Student: Which surface of the target does this binder cover? The target is a PPC domain-containing protein from Methanomicrobia, and the design is a 77-residue minibinder.

Target sequence: MSSVFSLSPGRHLLWSPDHGSEIVASIIDLAERLEVRCGTVAAIGALTEATLGFYDQEAHEYRTIEIERPMEIAGLLGNISIRDGRPFLHAHATLADSKGDVMGGHLTRGMVFAAEVHLQELLGTPPVRVHDPNTDLFLWRSGD

Starting binder: MKWKEVKEKIKEVLKKKGKYSKSDWKTLKFIQEAGEKGKLSSGHLQLLYNIKESKKTPKEVKELAEEAIELVKKENQ

The two are predicted to dock like this:
Amino acid sequence: MSSVFSLSPGRHLLWSPDHGSEIVASIIDLAERLEVRCGTVAAIGALTEATLGFYDQEAHEYRTIEIERPMEIAGLLGNISIRDGRPFLHAHATLADSKGDVMGGHLTRGMVFAAEVHLQELLGTPPVRVHDPNTDLFLWRSGD
Amino acid sequence: MKWKEVKEKIKEVLKKKGKYSKSDWKTLKFIQEAGEKGKLSSGHLQLLYNIKESKKTPKEVKELAEEAIELVKKENQ
Repeated sequence: MSSVFSLSPGRHLLWSPDHGSEIVASIIDLAERLEVRCGTVAAIGALTEATLGFYDQEAHEYRTIEIERPMEIAGLLGNISIRDGRPFLHAHATLADSKGDVMGGHLTRGMVFAAEVHLQELLGTPPVRVHDPNTDLFLWRSGD
Repeated sequence: MKWKEVKEKIKEVLKKKGKYSKSDWKTLKFIQEAGEKGKLSSGHLQLLYNIKESKKTPKEVKELAEEAIELVKKENQ
């Protein structure tokens, strides 16, 4: 049984993570500093390197793709919710290389060349991620 | 402090380049460098979760990630 989280709009936070920072940690650290417990995330920009994941639905483990070349962030979409009492970022990215070849997946790490991030805060009881035995992923807890 | 202990354990893992996945090694190297500049943050906590949940990660590296996760959770978090 799934549930719907009815939340209200909060702050719109727009910023550029520092050159050379790691984008996932940077978004989480800003969310924690500003006490954002739930929200949506979008970003564009460029990364100098990245790691994408693909969940192996049979093995219940992530397979990774290591990208060691400049990539355009054609899109990063994600959300902030709560895991272990702290903000947690679940994000996917669509990345394009210098030839325009596109790859995408679960973004686990991205080193920033230049990026522009929008975090839209959502107010109310945040979703909390818990282990789901059917998938072995950390999914939003079914609430009422 | 406790972060010095975590950084030293990470350095020992990094000395064994080639034993670990490229993704894990690059993440640990980033965490080590960040820890040399200051304390590990909640953002670094998420990077440690990524290591723990990776298919290729050997048991000893998952255990190190768990140790580091618990230290981040305990210290001023």

Tutor: It covers several strands, nearby loops and one side of a helix. The target offers many acidic side chains here, including D29, E32, E49 and E68, along with basic R83 and R86 and a hydrophobic patch around V24, I28 and F88. The binder meets them mainly with its second and third helices. Every structure and binding effect we discuss is a prediction, not an experimental finding.

Student: The starting design is our running best. I'm curious whether the binder mutations G43→E and L45→N together leave the target bound more firmly.

Tutor: No, far less firmly, by prediction. The binder's G43 hydrogen-bonds through its backbone to target D29, while L45 only grazes target R86. This candidate cannot be placed reliably. A glutamate beside D29 could bring crowding and repulsion, but the two mutations' effects cannot be separated.

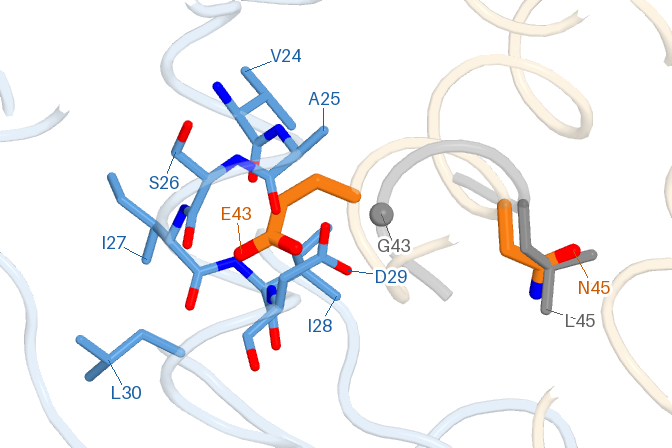
G43→E and L45→N are laid onto the earlier pose near target A25, I28 and D29, with old side chains gray, new ones orange and target residues blue. In every panel, a dashed line is a polar contact in that particular model; the description keeps to bonds found in a majority of the models.

Student: Describe how the E53→Y candidate binds compared with the running best.

Tutor: It is predicted to bind about as well. The binder's glutamate forms a salt bridge with target R83, whereas tyrosine rests against R83 and F138. Binder K55 also gains a salt bridge to target D136, so the old bridge seems replaceable.

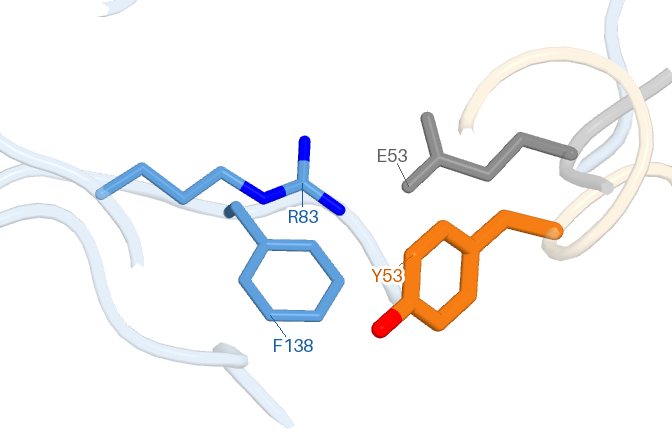
E53→Y is shown with target R83 and F138.

Student: Gain, loss or no change from Q46→L with K55→H?

Tutor: A predicted loss. Binder Q46 lies on the hydrophobic patch and hydrogen-bonds to the backbone of target L89. Leucine keeps target V24 and F88 but cannot form that bond. In a binder loop, K55 leans on target E61, while histidine just brushes target Y62 and T64. Either mutation could be responsible.

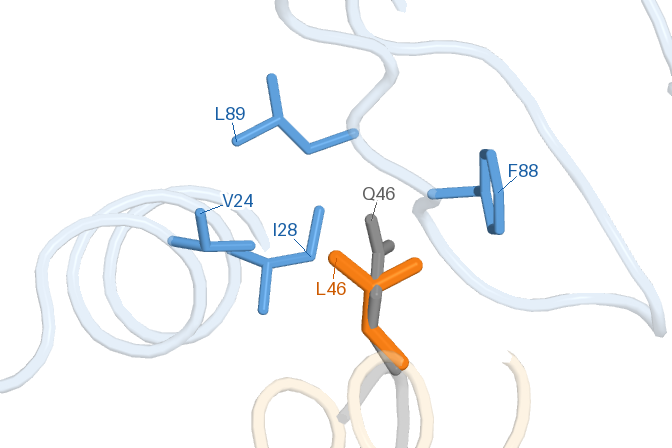
Q46→L is shown with target V24, I28, F88 and L89.

Student: Is the interaction likely to be reinforced by Q46→E?

Tutor: No, likely undermined. Glutamate has nearly glutamine's shape and still meets target V24, I28 and F88, but the bond to L89 disappears. I infer that this site prefers an amide, which can donate a hydrogen bond and brings no charge against the hydrophobic patch.

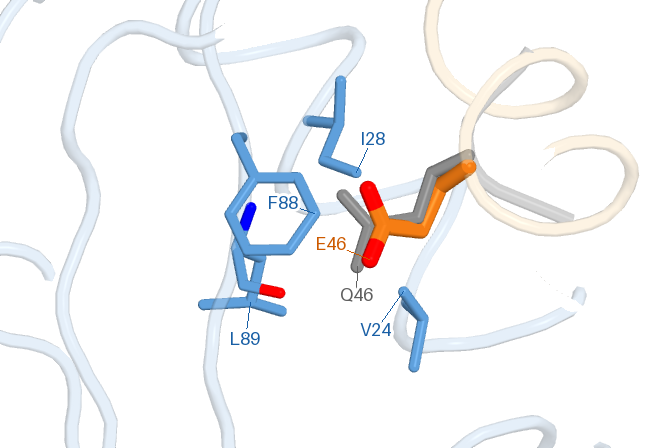
Q46→E appears beside target V24, I28, F88 and L89.

Student: Is the L47→E candidate a stronger or weaker binder than the running best?

Tutor: Weaker, the predictions say. The leucine, on the binder's third helix, makes only glancing contact with target E22, A25 and T108. The candidate's placement is uncertain, so repulsion from E22 is just a possibility.

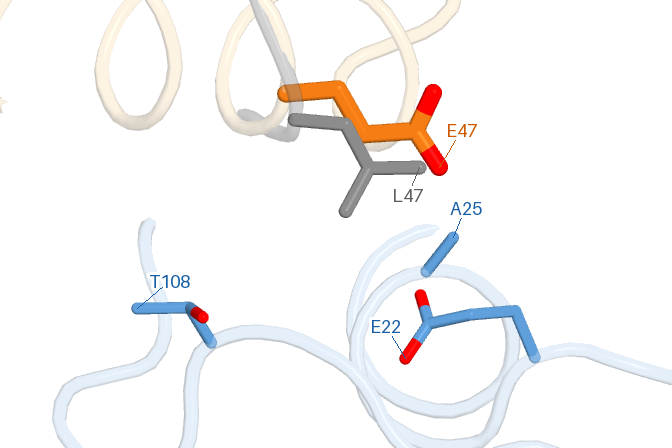
L47→E is shown near target E22, A25 and T108.

Student: What does K22→I do to the strength of the complex?

Tutor: Nothing notable is predicted. This second-helix lysine touches target E66 and forms a salt bridge with E68. Isoleucine keeps only the E66 contact, suggesting that the bridge adds little, as is common when water competes for surface charges.

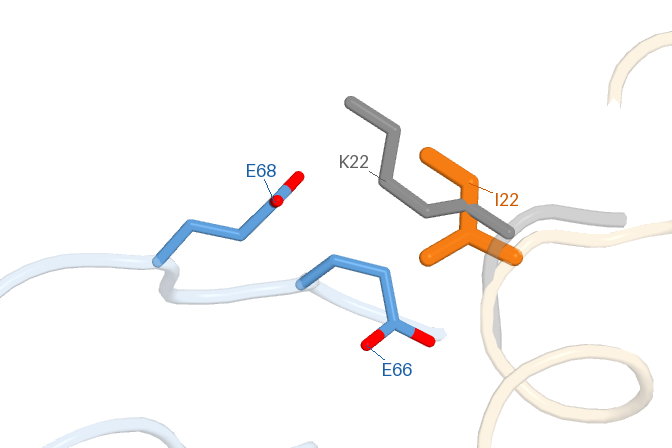
K22→I appears with target E66 and E68.

Student: I'd like to know whether L45→F leaves the target bound more firmly.

Tutor: No, less firmly in the model. The binder's leucine hardly reaches target R86, while phenylalanine lies against it. The contacts don't explain the loss, but they caution against assuming that added contact helps.

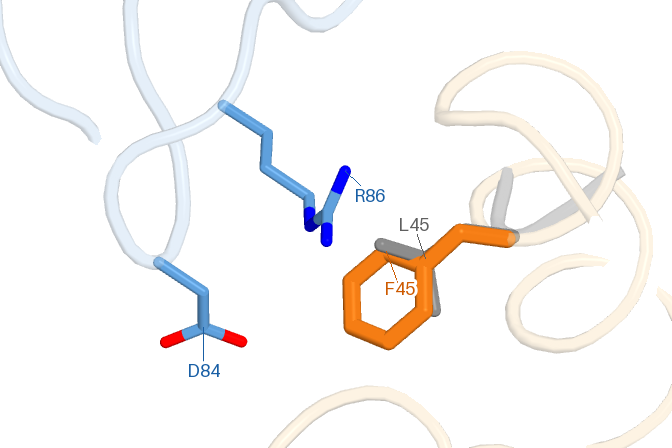
L45→F is shown beside target D84 and R86.

Student: How does the S42→A candidate bind compared with the running best?

Tutor: Much the same, as computed. Early in the binder's third helix, serine hydrogen-bonds to target E32. Alanine still touches E32 without a hydroxyl, so that bond appears dispensable, though several contacts elsewhere shift too.

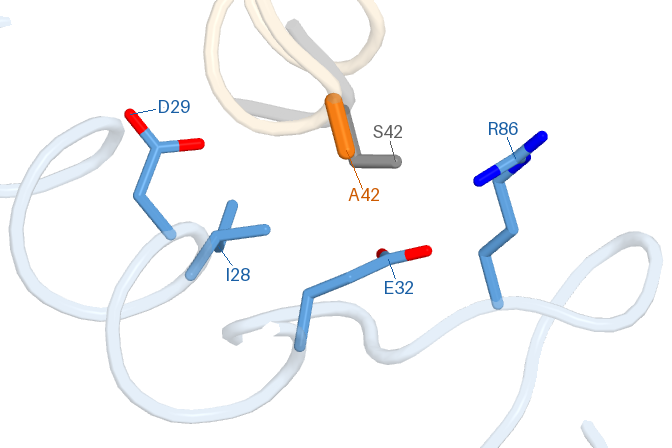
S42→A appears among target I28, D29, E32 and R86.

Student: Gain, loss or no change from S23→L?

Tutor: A loss, by prediction. The binder's serine skims target T51, T64 and E66. Leucine settles against E66, while binder K26 loses contact with target R109 and binder S42 picks up target R86 and P87. The added bulk may shift the binder into a poorer fit.

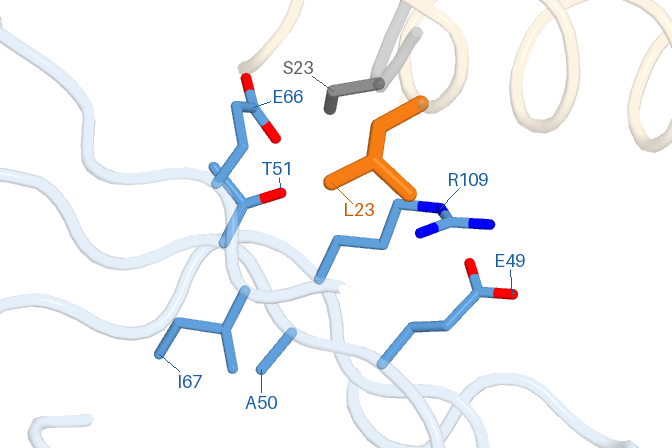
S23→L is shown near target T51, E66 and R109, with the old binder laid onto the new pose.

Student: Is E53→A likely to reinforce the interaction?

Tutor: No, it likely leaves it as is. The salt bridge to target R83 goes, but alanine nestles against target Y62 and their backbones form a hydrogen bond. That may compensate, and again the bridge looks optional.

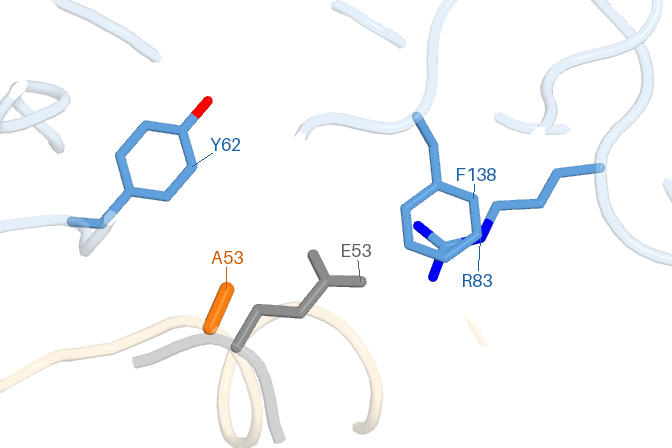
E53→A appears with target Y62, R83 and F138.

Student: Is the K22→Y candidate stronger or weaker than the running best?

Tutor: Neither, it is modelled as about on par. Tyrosine trades the salt bridge with target E68 for a hydrogen bond to target E49, and touches both. With isoleucine also tolerated, this binder position seems permissive.

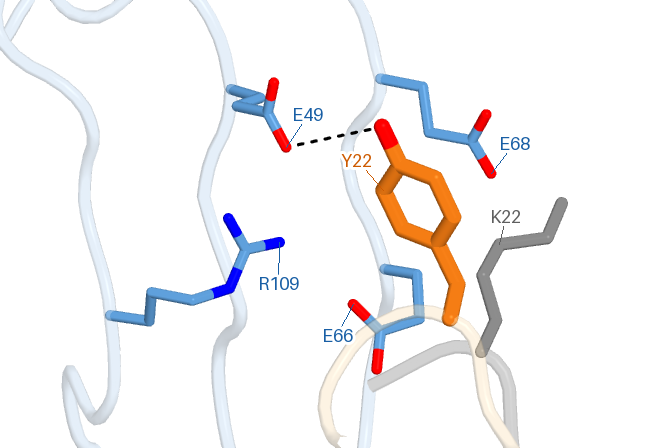
K22→Y is shown with target E49, E66, E68 and R109.

Student: What do L47→D and K55→R together do to the strength of the complex?

Tutor: They are predicted to weaken it greatly. Originally, binder L47 sits near target E22, and binder K55 touches target E61, close to the positive R63. No dependable arrangement emerges for the candidate. An acid at 47 is suspect, given L47→E, but the arginine may contribute.

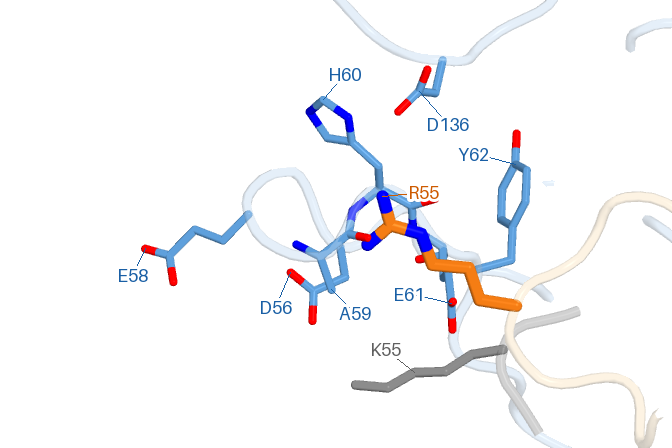
K55→R is laid onto the earlier pose near target E61, Y62 and D136.

Student: I wonder whether W3→Y leaves the target bound more firmly.

Tutor: No, about as firmly, according to the model. Neither aromatic side chain makes lasting contact with the target from this spot in the binder's first helix, which probably explains it.

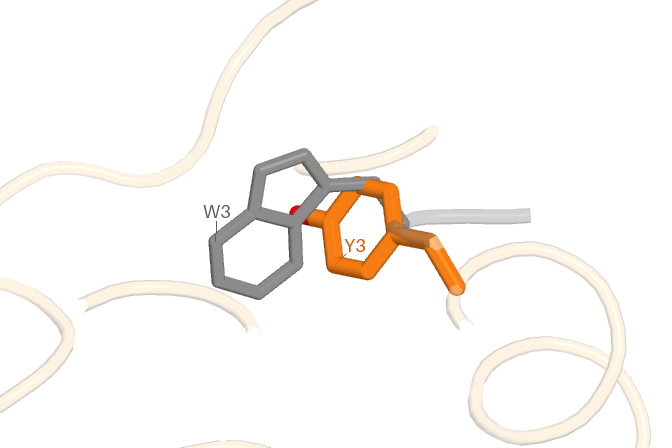
W3→Y is shown with no target residue close enough to draw.

Student: Describe how the S42→R candidate compares with the running best.

Tutor: Its expected binding is about the same. Arginine lies along target E32 without serine's hydrogen bond and brings a positive charge near target R86, so attraction and repulsion may cancel. Binder Y49 also loses its hydrogen bond to target D84. The starting design remains the running best.

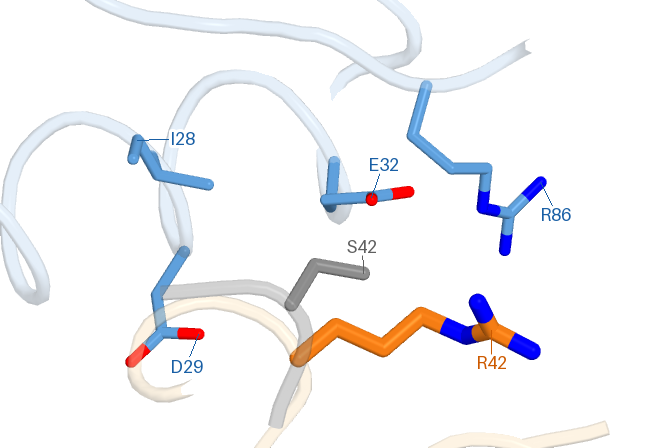
S42→R appears among target I28, D29, E32 and R86.

Student: Gain, loss or no change from S42→I?

Tutor: A predicted gain, making this the running best. In place of serine's hydrogen bond, isoleucine fits against both target E32 and R86. Charged side chains have hydrocarbon stems, and isoleucine plausibly uses them, reaching further than alanine without arginine's charge. Elsewhere, binder L47 gains contact with target R109, while a few other contacts lapse.

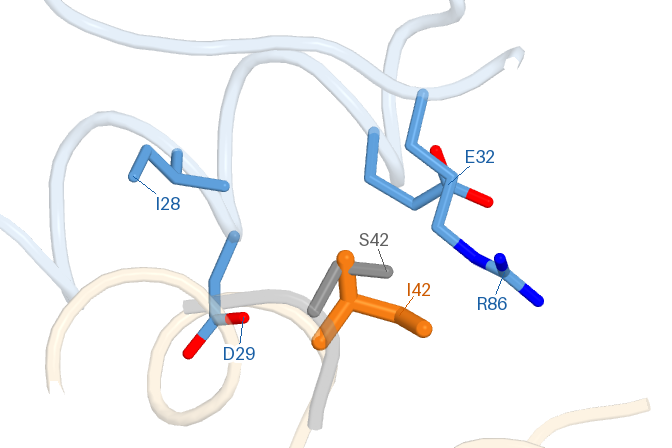
S42→I is shown with target I28, D29, E32 and R86.

Student: Building on that design, are K26→M and I42→M likely to reinforce the interaction?

Tutor: No, it is likely left as is. At binder position 26, methionine gives up the salt bridge to target E49 and lies against E66 and E68. At 42, it loses target E32 but keeps R86, adding a backbone hydrogen bond to it. Both could be neutral, or they could offset each other. The binder keeps K26 and I42.

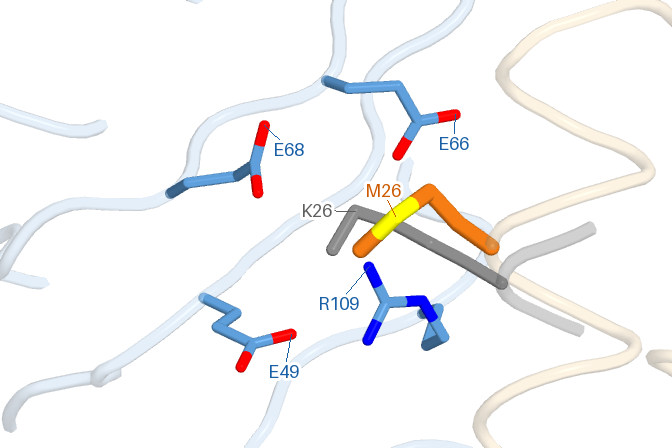
K26→M appears with target E49, E66, E68 and R109.

Student: Is the candidate with Q46→N and E53→D a stronger or weaker binder?

Tutor: Stronger, by prediction, and both mutations join the running best. Each shortens a side chain by one carbon while preserving its chemistry. Binder N46 keeps the bond to the target's L89 backbone and the contacts with I28 and F88, and also meets V24. Binder D53 retains the salt bridge to target R83 and adds F138. Binder Y49 also settles against target R83 and F88. The helix may sit more snugly, though neither mutation can be credited alone.

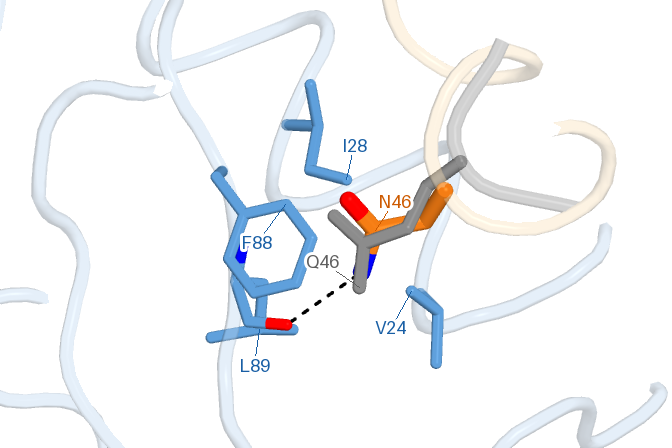
Q46→N is shown with target V24, I28, F88 and L89.

Student: What do K26→I and K52→F do to the strength of the complex?

Tutor: They weaken it greatly in the model. Binder K26 forms salt bridges with target E49 and E68, whereas isoleucine merely touches E66 and R109. Replacing binder K52 removes a like charge near target R83, but phenylalanine finds no stable partner. Binder D53 also leaves target R83 and F138 for Y62. Lost charge pairing may matter, yet the earlier candidate with methionine at 26 holds level, so the cause is unresolved. Neither mutation is kept.

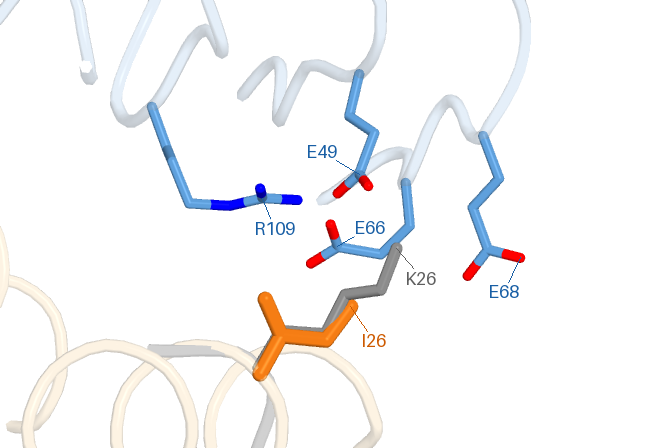
K26→I appears beside target E49, E66, E68 and R109.

Student: Which design comes out best overall?

Tutor: The one carrying S42→I, Q46→N and E53→D. It is predicted to bind far better than the start, with a confidently modelled interface.

Final binder: MKWKEVKEKIKEVLKKKGKYSKSDWKTLKFIQEAGEKGKLSIGHLNLLYNIKDSKKTPKEVKELAEEAIELVKKENQ

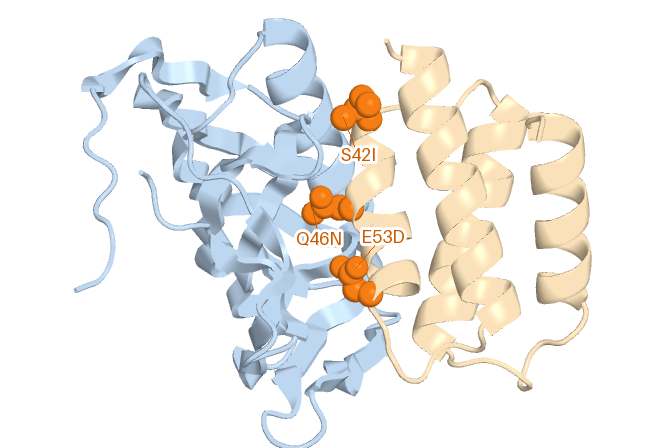
The whole final complex has the target in pale blue and the binder in pale orange, with the side chains from S42→I, Q46→N and E53→D as orange spheres.

Student: So what does this target want from a binder?

Tutor: The predictions favor an interface centered on the binder's third helix. At 46, they favor an amide that sits on the hydrophobic patch and hydrogen-bonds to the target's L89 backbone. At 42, they favor a sizable nonpolar side chain, such as isoleucine against target E32 and R86. Aspartate suits 53 in combination with asparagine at 46, although an acid there appears optional.

The best design also retains binder G43 by target D29, binder Y49 against target R83 and F88, and binder F30 against target E22 and M111, though none is varied alone. Binder K26 pairs with the target's glutamates, while position 22 tolerates quite different side chains.

The predictions argue against acids at binder positions 46 and 47, leucine at 23 and phenylalanine at 45. They also disfavor Q46→L with K55→H and, most strongly, three pairs: G43→E with L45→N, L47→D with K55→R, and K26→I with K52→F. On this largely acidic surface, they favor closely fitting side chains that preserve the bond to the target's backbone, with caution about placing acids at new positions.